# Side-chain replacements in a nanobody against a Lar family protein

The target is a restriction alleviation protein of the Lar family, from Bacillota.

Target sequence: MDKLAHKAKSLIENLRPIQEDSKVIPFPCPRCGHDRMNRDIIKNALSRYVDVYICNQCGRDEAVRDLANLAPLPFKDWGMVKGMWR

Starting nanobody (the binder), numbered sequentially along its chain: DVQLVESGGGLVQPGGSLRLSCAASGFTSSIYGMSWFRQAPGKEREFIGAIGLDNGSIYYAVSEKGRFTISRDNSKNTLYLQMNSLRPEDTAVYYCAAKAGVPGLPYGLGKHYWGQGTLVTVSS

This is the structural model for those sequences.
Amino acid sequence: MDKLAHKAKSLIENLRPIQEDSKVIPFPCPRCGHDRMNRDIIKNALSRYVDVYICNQCGRDEAVRDLANLAPLPFKDWGMVKGMWR
Amino acid sequence: DVQLVESGGGLVQPGGSLRLSCAASGFTSSIYGMSWFRQAPGKEREFIGAIGLDNGSIYYAVSEKGRFTISRDNSKNTLYLQMNSLRPEDTAVYYCAAKAGVPGLPYGLGKHYWGQGTLVTVSS
Repeated sequence: MDKLAHKAKSLIENLRPIQEDSKVIPFPCPRCGHDRMNRDIIKNALSRYVDVYICNQCGRDEAVRDLANLAPLPFKDWGMVKGMWR
Repeated sequence: DVQLVESGGGLVQPGGSLRLSCAASGFTSSIYGMSWFRQAPGKEREFIGAIGLDNGSIYYAVSEKGRFTISRDNSKNTLYLQMNSLRPEDTAVYYCAAKAGVPGLPYGLGKHYWGQGTLVTVSS
């Protein structure tokens, strides 16, 4: 994993403790940037590639890519990393 | 070791139907997904769809239009592909694939296994 990918992954992982704080209204999904996160955090998907919750639509996309033997969305292209929250 | 054996291929007329089977053997409980692919002569291997064995969710390629249905037999670790309204362009070798978890690694870093394929020919 190159240095840019490692920095992106670490940035994303730092969200996990905030997601588990029940007093915080959920962020948008860190992967797609859309406001799709379930308020009950455990009802969201866990990413297959980094320890963070993502929306269920992103969970399905990760599953399709994984099972279709396709590369995952690179961390640098995640909405959180690109600053593209919606 | 995981072994995947496809069956049910053959010659069928346009408009016809076939049901393909994929029997998984020699696998442990680490198999978390199974998939269908096909490869027509001169073309790249194409994803058709998959089932997540951990949650039962079924996924189809965006280009798939409801002519194909994926199902499984929970008691036999057998994956099925029901193909209806077959067309000559569906002629291909159809492959079963499986993803197995690797201890200490997340799902997306699992091992990918392929069957040997079964030929489907759609011709009048």

All structures and effects on binding described here are computed predictions, not measurements.

## CDR2 and the target helix

Round 1 makes the replacement Tyr59→Arg in the binder's CDR2. The variant is predicted to associate with the target far less readily than the starting design. Tyr59 lies against target Arg60 and the helix residues Ala63, Val64 and Leu67, whereas the arginine variant has no reliable bound position. A positive charge probably suits neither this largely nonpolar patch nor the nearby Arg60, and Tyr59 stays.

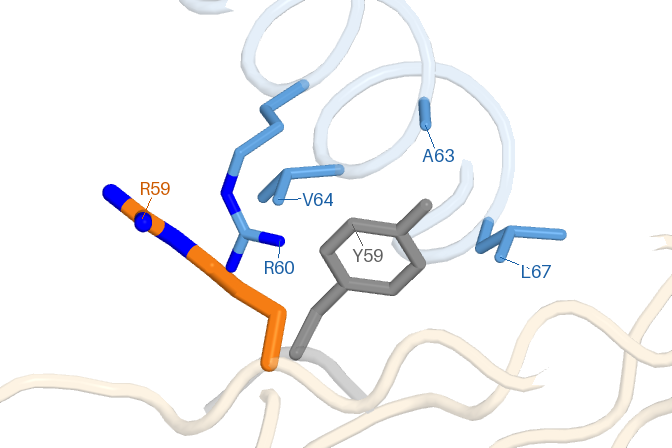
Tyr59→Arg laid onto the earlier pose, with the old side chain gray, the new one orange, and target Arg60, Ala63, Val64 and Leu67 blue. Here and below, any dashes link polar atoms that lie close in one sampled model; some don't hold up in repeat predictions, and the text doesn't count them.

## CDR3 and the target loop at Arg48

Round 2 combines Tyr107→Glu and Gly108→Asn in CDR3. Once both are in the sequence, predicted affinity is much lower. In the starting design, Tyr107 rests on target Arg48, while Gly108 grazes target Arg48, Tyr49 and Asp66. Glutamate could in principle pair with the arginine, but no dependable complex emerges. The two effects cannot be separated here, and neither replacement is kept.

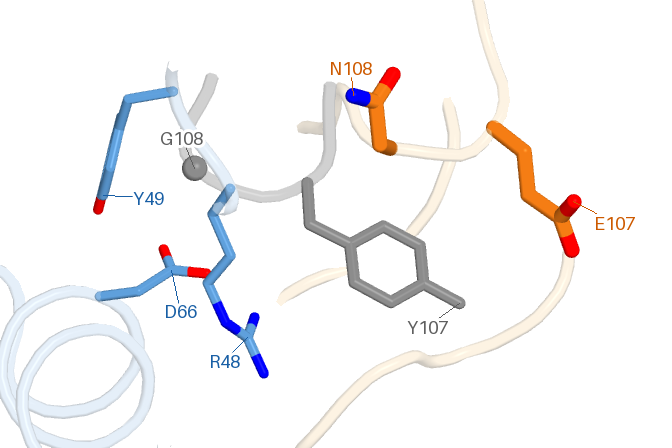
Tyr107→Glu and Gly108→Asn laid onto the earlier pose, beside target Arg48, Tyr49 and Asp66.

Round 3 tests Gly108→Thr alone. Binding is expected to decrease sharply relative to the starting design. Threonine puts a branched side chain where glycine has only a hydrogen, and the binder can no longer be placed with confidence. Glycine's light contact may therefore conceal a shortage of room.

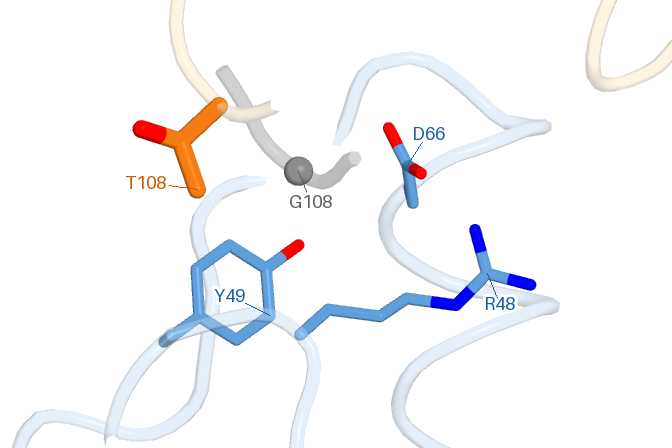
Gly108→Thr superimposed on the earlier pose, with target Arg48, Tyr49 and Asp66.

Round 4 sets Gly108→Tyr against the starting design, and its modelled binding is far inferior. An aromatic ring can stack on arginine or tyrosine, both of which the target offers here, yet the variant settles into no convincing arrangement.

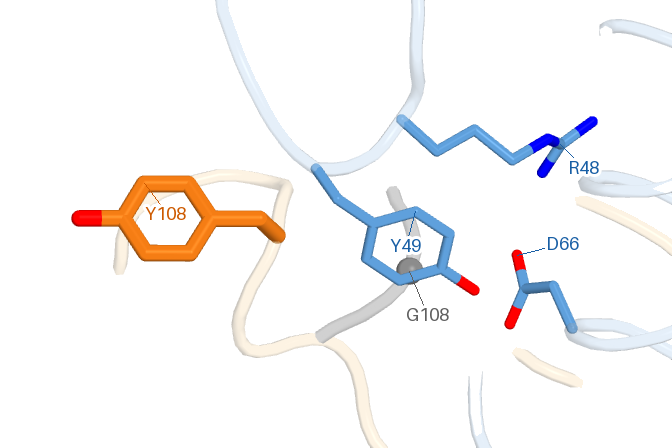
Gly108→Tyr laid onto the earlier pose, near target Arg48, Tyr49 and Asp66.

In round 5, Gly108→Ser is predicted to render the binder much less potent. Its placement is again uncertain. Since serine is small, bulk may be only part of the explanation: the loop may need a backbone conformation that glycine adopts more easily than other residues. The starting design remains the best design so far.

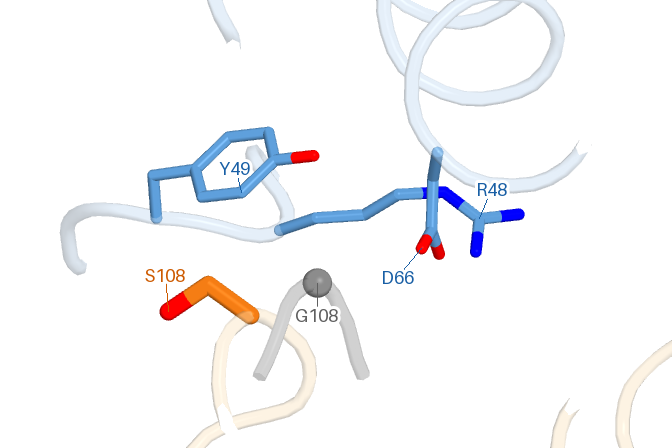
Gly108→Ser overlaid on the earlier pose, with target Arg48, Tyr49 and Asp66.

## The binder loops around target Arg48, Asp66 and Leu67

Round 6 pairs Tyr32→Leu in CDR1 with Ile58→Tyr in CDR2. We would expect weaker binding than that of the best design so far. Tyr32 lies against target Asp66 and hydrogen-bonds to it, while Ile58 only brushes target Arg60. Leucine's side chain cannot supply that bond, a plausible cost, but with two changes and no trustworthy pose the cause stays open. Both are set aside.

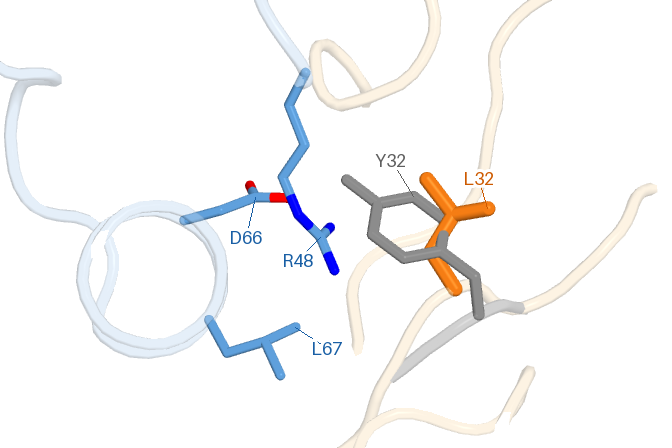
Tyr32→Leu laid onto the earlier pose, with target Arg48, Asp66 and Leu67.

Round 7 introduces Gly52→Asp in CDR2. This variant is predicted to associate more readily than the best design so far. Glycine makes only marginal contact with target Leu67, whereas aspartate forms a salt bridge with target Arg48. The gain probably comes from placing a negative charge within reach of the arginine at a previously little-used position. Asp52 is carried forward.

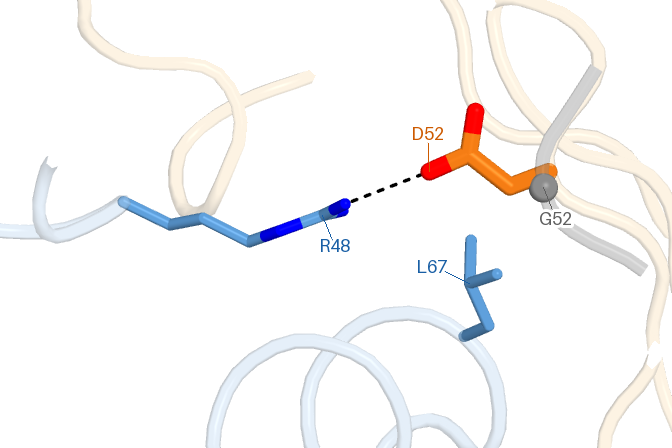
Gly52→Asp with target Arg48 and Leu67.

Round 8 makes the replacement Gly108→Trp. With tryptophan in the sequence, computed affinity is far lower. In the best design so far, which now contains Asp52, the backbone of Gly108 hydrogen-bonds to the backbone of target Arg48. The variant has no well-defined binding mode, perhaps because the bulky indole obstructs this close approach of the main chains. Glycine stays.

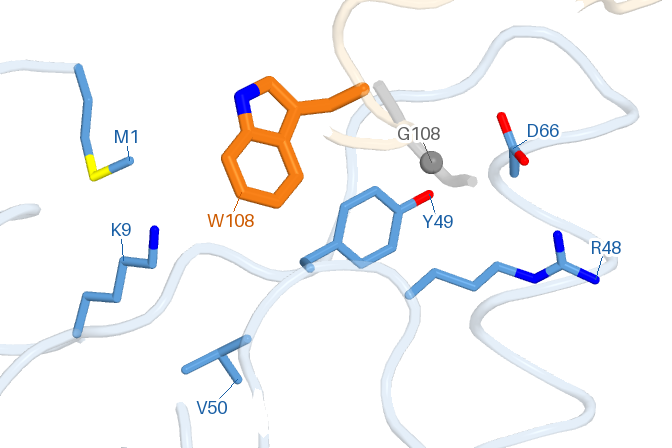
Gly108→Trp among target residues including Arg48, Tyr49, Val50 and Asp66.

Round 9 tests Gly33→Thr in CDR1. Binding is expected to fall steeply relative to the best design so far. Gly33 just reaches target Leu67, and the threonine variant cannot be positioned reliably. A branched side chain may crowd the leucine or distort CDR1, and the replacement is dropped.

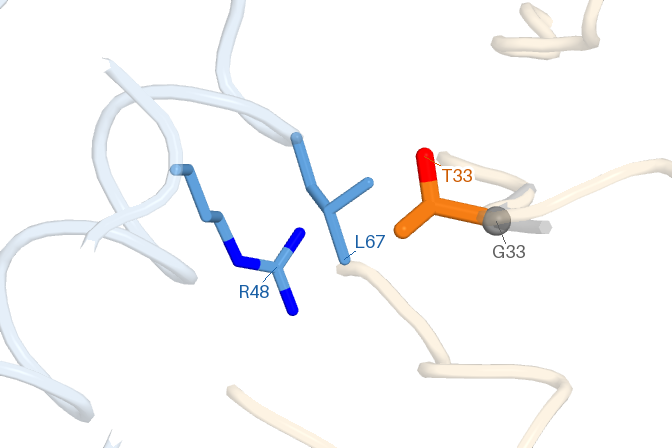
Gly33→Thr laid onto the earlier pose, with target Arg48 and Leu67.

Round 10 compares a variant carrying Ser35→Lys in CDR1 and Tyr107→Val in CDR3 with the best design so far, and its predicted binding is inferior. Ser35 hydrogen-bonds to the backbone of target Leu67; lysine bonds to the backbones of both Asp66 and Leu67 and leans on Leu67. Val107 preserves the packing against target Arg48 and adds a main-chain hydrogen bond to it.

Elsewhere, binder Phe37 gains contact with target Asn69, but binder Lys99 and His112 lose their packing on Leu67 and Asn69, respectively. Accommodating a long, charged lysine may cost more than its bonds repay, although neither replacement is tested alone. Neither is kept.

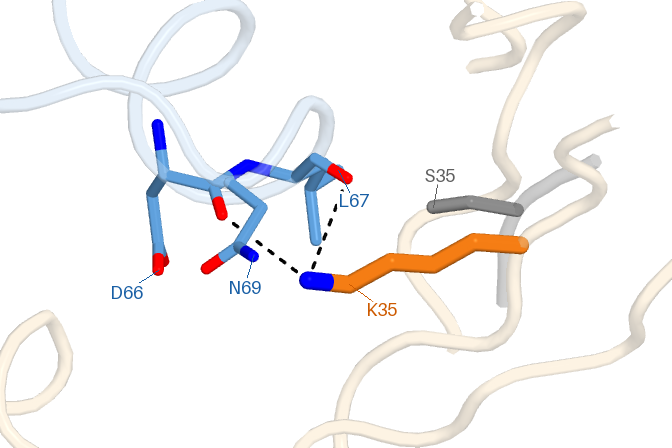
Ser35→Lys with target Asp66, Leu67 and Asn69.

In round 11, Gly108→Phe is predicted to make the binder less potent. The ring packs against target Arg48 and Tyr49, but glycine's backbone bond to Arg48 disappears. Binder Tyr32 also loses its packing on target Asp66, as does binder Lys99 on target Leu67. Even when a side chain finds room here, it seems to disturb the surrounding interface, and Gly108 is retained.

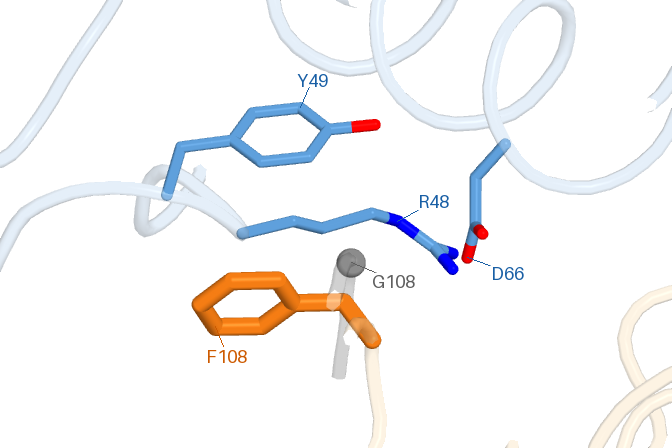
Gly108→Phe with target Arg48, Tyr49 and Asp66.

Round 12 combines Gly33→Ala with Tyr107→His. We would expect far weaker binding than that of the best design so far. The original residues touch target Leu67 lightly and rest on target Arg48, respectively; the variant's pose is too uncertain to assign new contacts. The result fits a need for glycine at position 33, as in round 9, but histidine may contribute. Both are discarded.

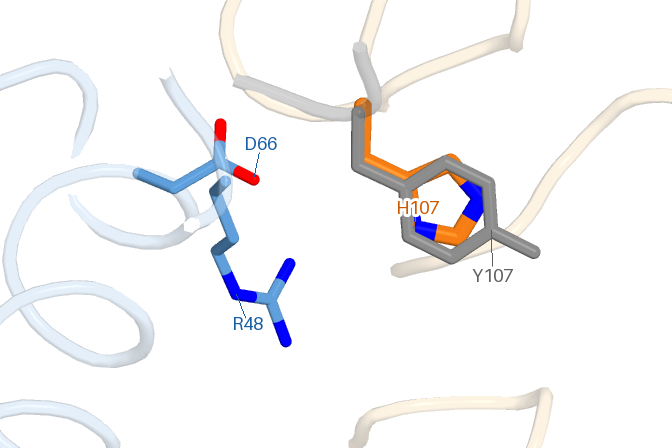
Tyr107→His with target Arg48 and Asp66.

## CDR3 and the end of the target helix

Round 13 introduces His112→Trp in CDR3. The variant is modelled as associating more readily than the best design so far. Histidine packs only against target Asn69. Tryptophan keeps that contact, hydrogen-bonds to Asn69 and reaches target Leu67, although binder Lys99 loses its own contact with that leucine. The indole, a broad nonpolar surface with a hydrogen-bond donor, appears well matched to this mixed patch. Trp112 is carried forward.

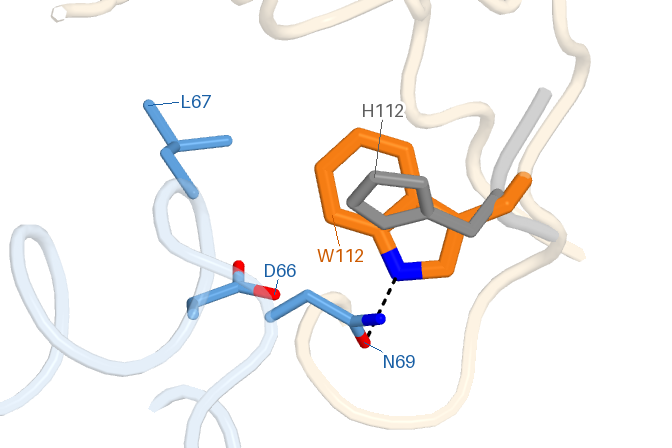
His112→Trp with target Asp66, Leu67 and Asn69.

Round 14 makes two CDR3 replacements, Leu105→Ala and Trp112→Phe. Once they are present, predicted affinity is much lower. Position 105 has no persistent target contact before or after. Phe112 still touches target Asn69 but loses the hydrogen bond and the contact with Leu67. Meanwhile, binder Tyr32 gains packing on Leu67, and binder Pro106 loses it on target Tyr49. The smaller ring, which lacks a donor, is a plausible cause, though Leu105 may also support the loop's shape. Neither change is kept.

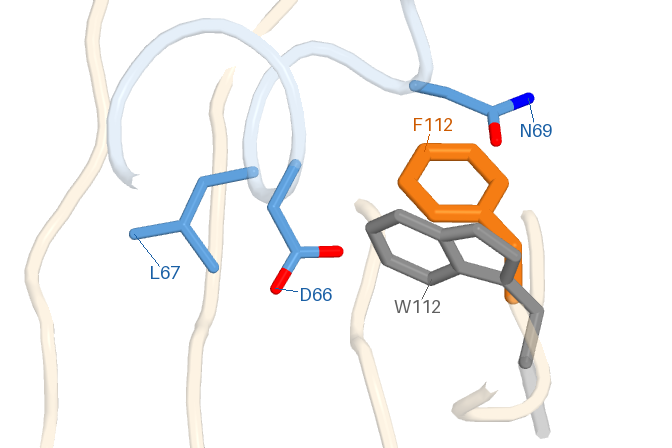
Trp112→Phe with target Asp66, Leu67 and Asn69.

## The CDR2 edge

Round 15 tests Ser57→Glu. Binding is expected to stay about level with the best design so far. Serine has no lasting contact with the target, while glutamate forms a salt bridge with target Arg60. The cost of removing water from the charges and ordering a flexible side chain may offset their attraction. Ser57 stays.

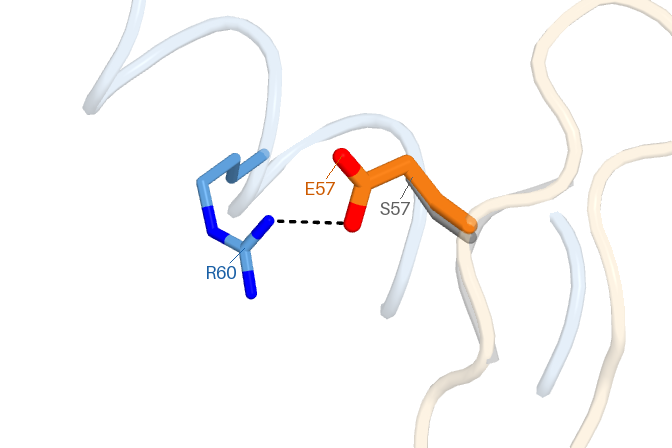
Ser57→Glu with target Arg60.

Round 16 sets Ile51→Thr against the best design so far, and predicted binding is practically indistinguishable. Both residues scarcely reach target Leu67, so the smaller, more polar side chain probably changes little at the interface. Ile51 is retained.

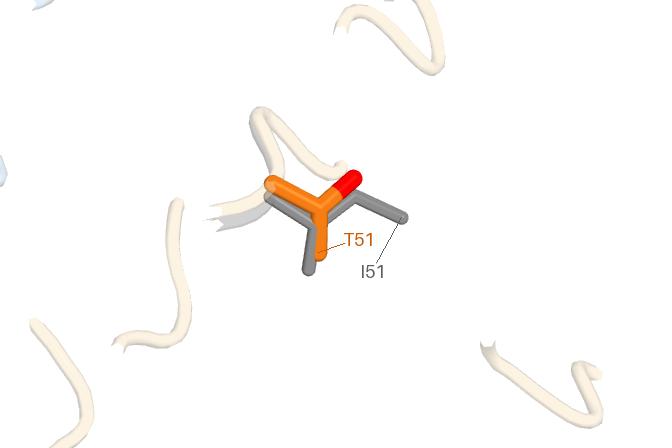
Ile51→Thr, with no target residue close enough to be drawn.

## CDR3 and CDR1 near target Arg48

In round 17, Gly101→Arg and Tyr107→Leu, both in CDR3, are together predicted to render the binder more potent. Position 101 makes no consistent target contact as either residue. Leu107 packs against target Arg48, as tyrosine does, and adds a backbone-to-backbone hydrogen bond with it, while binder Leu109 gains contact with target Tyr49. The loop may sit more snugly, but an indirect effect of Arg101 cannot be excluded. The credit belongs to the pair, and both are carried forward.

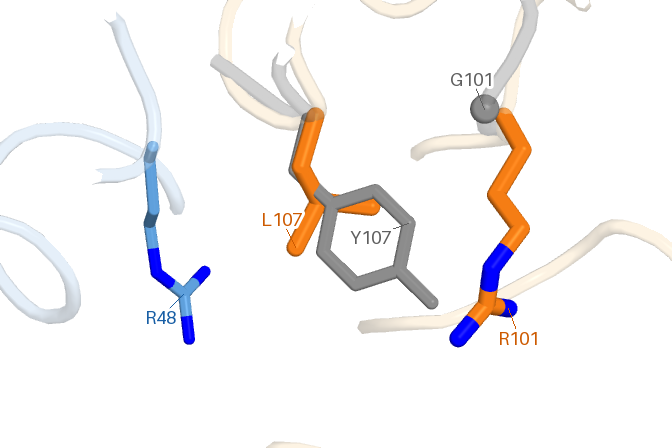
Gly101→Arg and Tyr107→Leu with target Arg48.

Round 18 makes the replacement Tyr32→Lys in CDR1. We would expect much weaker binding than that of the best design so far. Tyrosine's hydrogen bond and packing with target Asp66 give way to a salt bridge, but the lysine also lies close to the positive target Arg48, and binder Phe37 loses contact with target Asn69. Repulsion and lost packing probably outweigh the new charge pair. Tyr32 stays.

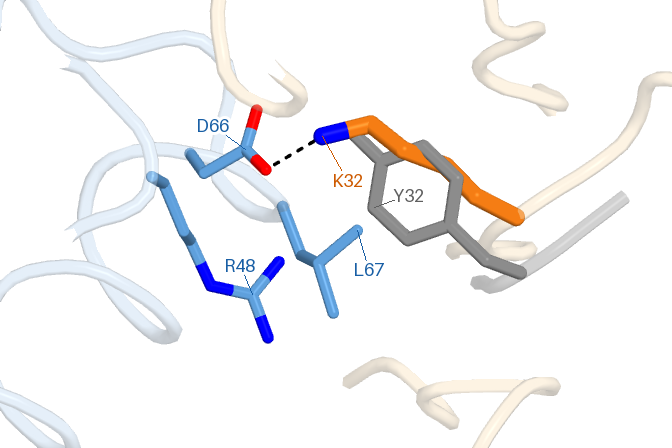
Tyr32→Lys with target Arg48, Asp66 and Leu67.

## The whole interface

The best design overall is that of round 17, which carries Gly52→Asp, Gly101→Arg, Tyr107→Leu and His112→Trp. Its interface is modelled with confidence, and its predicted binding ranks far above that of the starting design.

Final sequence: DVQLVESGGGLVQPGGSLRLSCAASGFTSSIYGMSWFRQAPGKEREFIGAIDLDNGSIYYAVSEKGRFTISRDNSKNTLYLQMNSLRPEDTAVYYCAAKARVPGLPLGLGKWYWGQGTLVTVSS

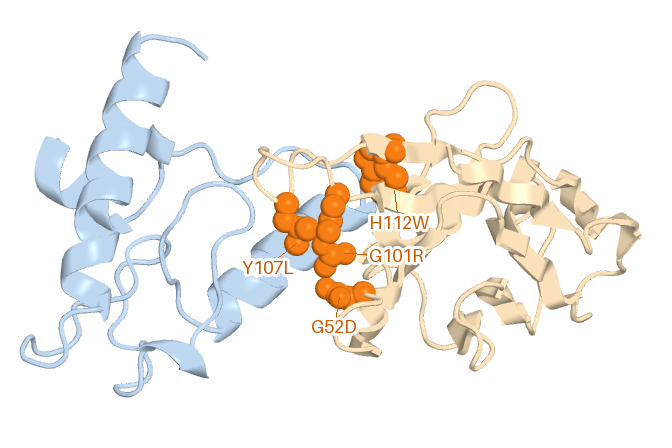
The final complex, with the target pale blue, the binder pale orange and the side chains that differ from the start as orange spheres.

Along the target helix, the predictions favor aromatic and nonpolar cover: binder Tyr59 on Ala63 and Val64, and binder Phe37, Phe47 and Ala50 around Leu67 and Ala68. They also favor a small polar residue at binder position 35, where serine bonds to the Leu67 backbone, and tryptophan at 112 to span Leu67 and Asn69. Target Asp66 is served by a hydrogen bond from binder Tyr32 and a salt bridge from binder Lys99.

At the target loop, the predictions favor an acidic residue at binder position 52 facing Arg48, main-chain bonds to that arginine from binder Leu107 and Gly108, and packing on Tyr49 from binder Pro106 and Leu109. Leucine at 107 is supported only in company with Arg101.

The predictions argue against any of the tested side chains at binder position 108, against enlarging Gly33, and against positive charge at 32 or 59. They also suggest judging each new salt bridge by its surroundings and by the contacts given up to make it.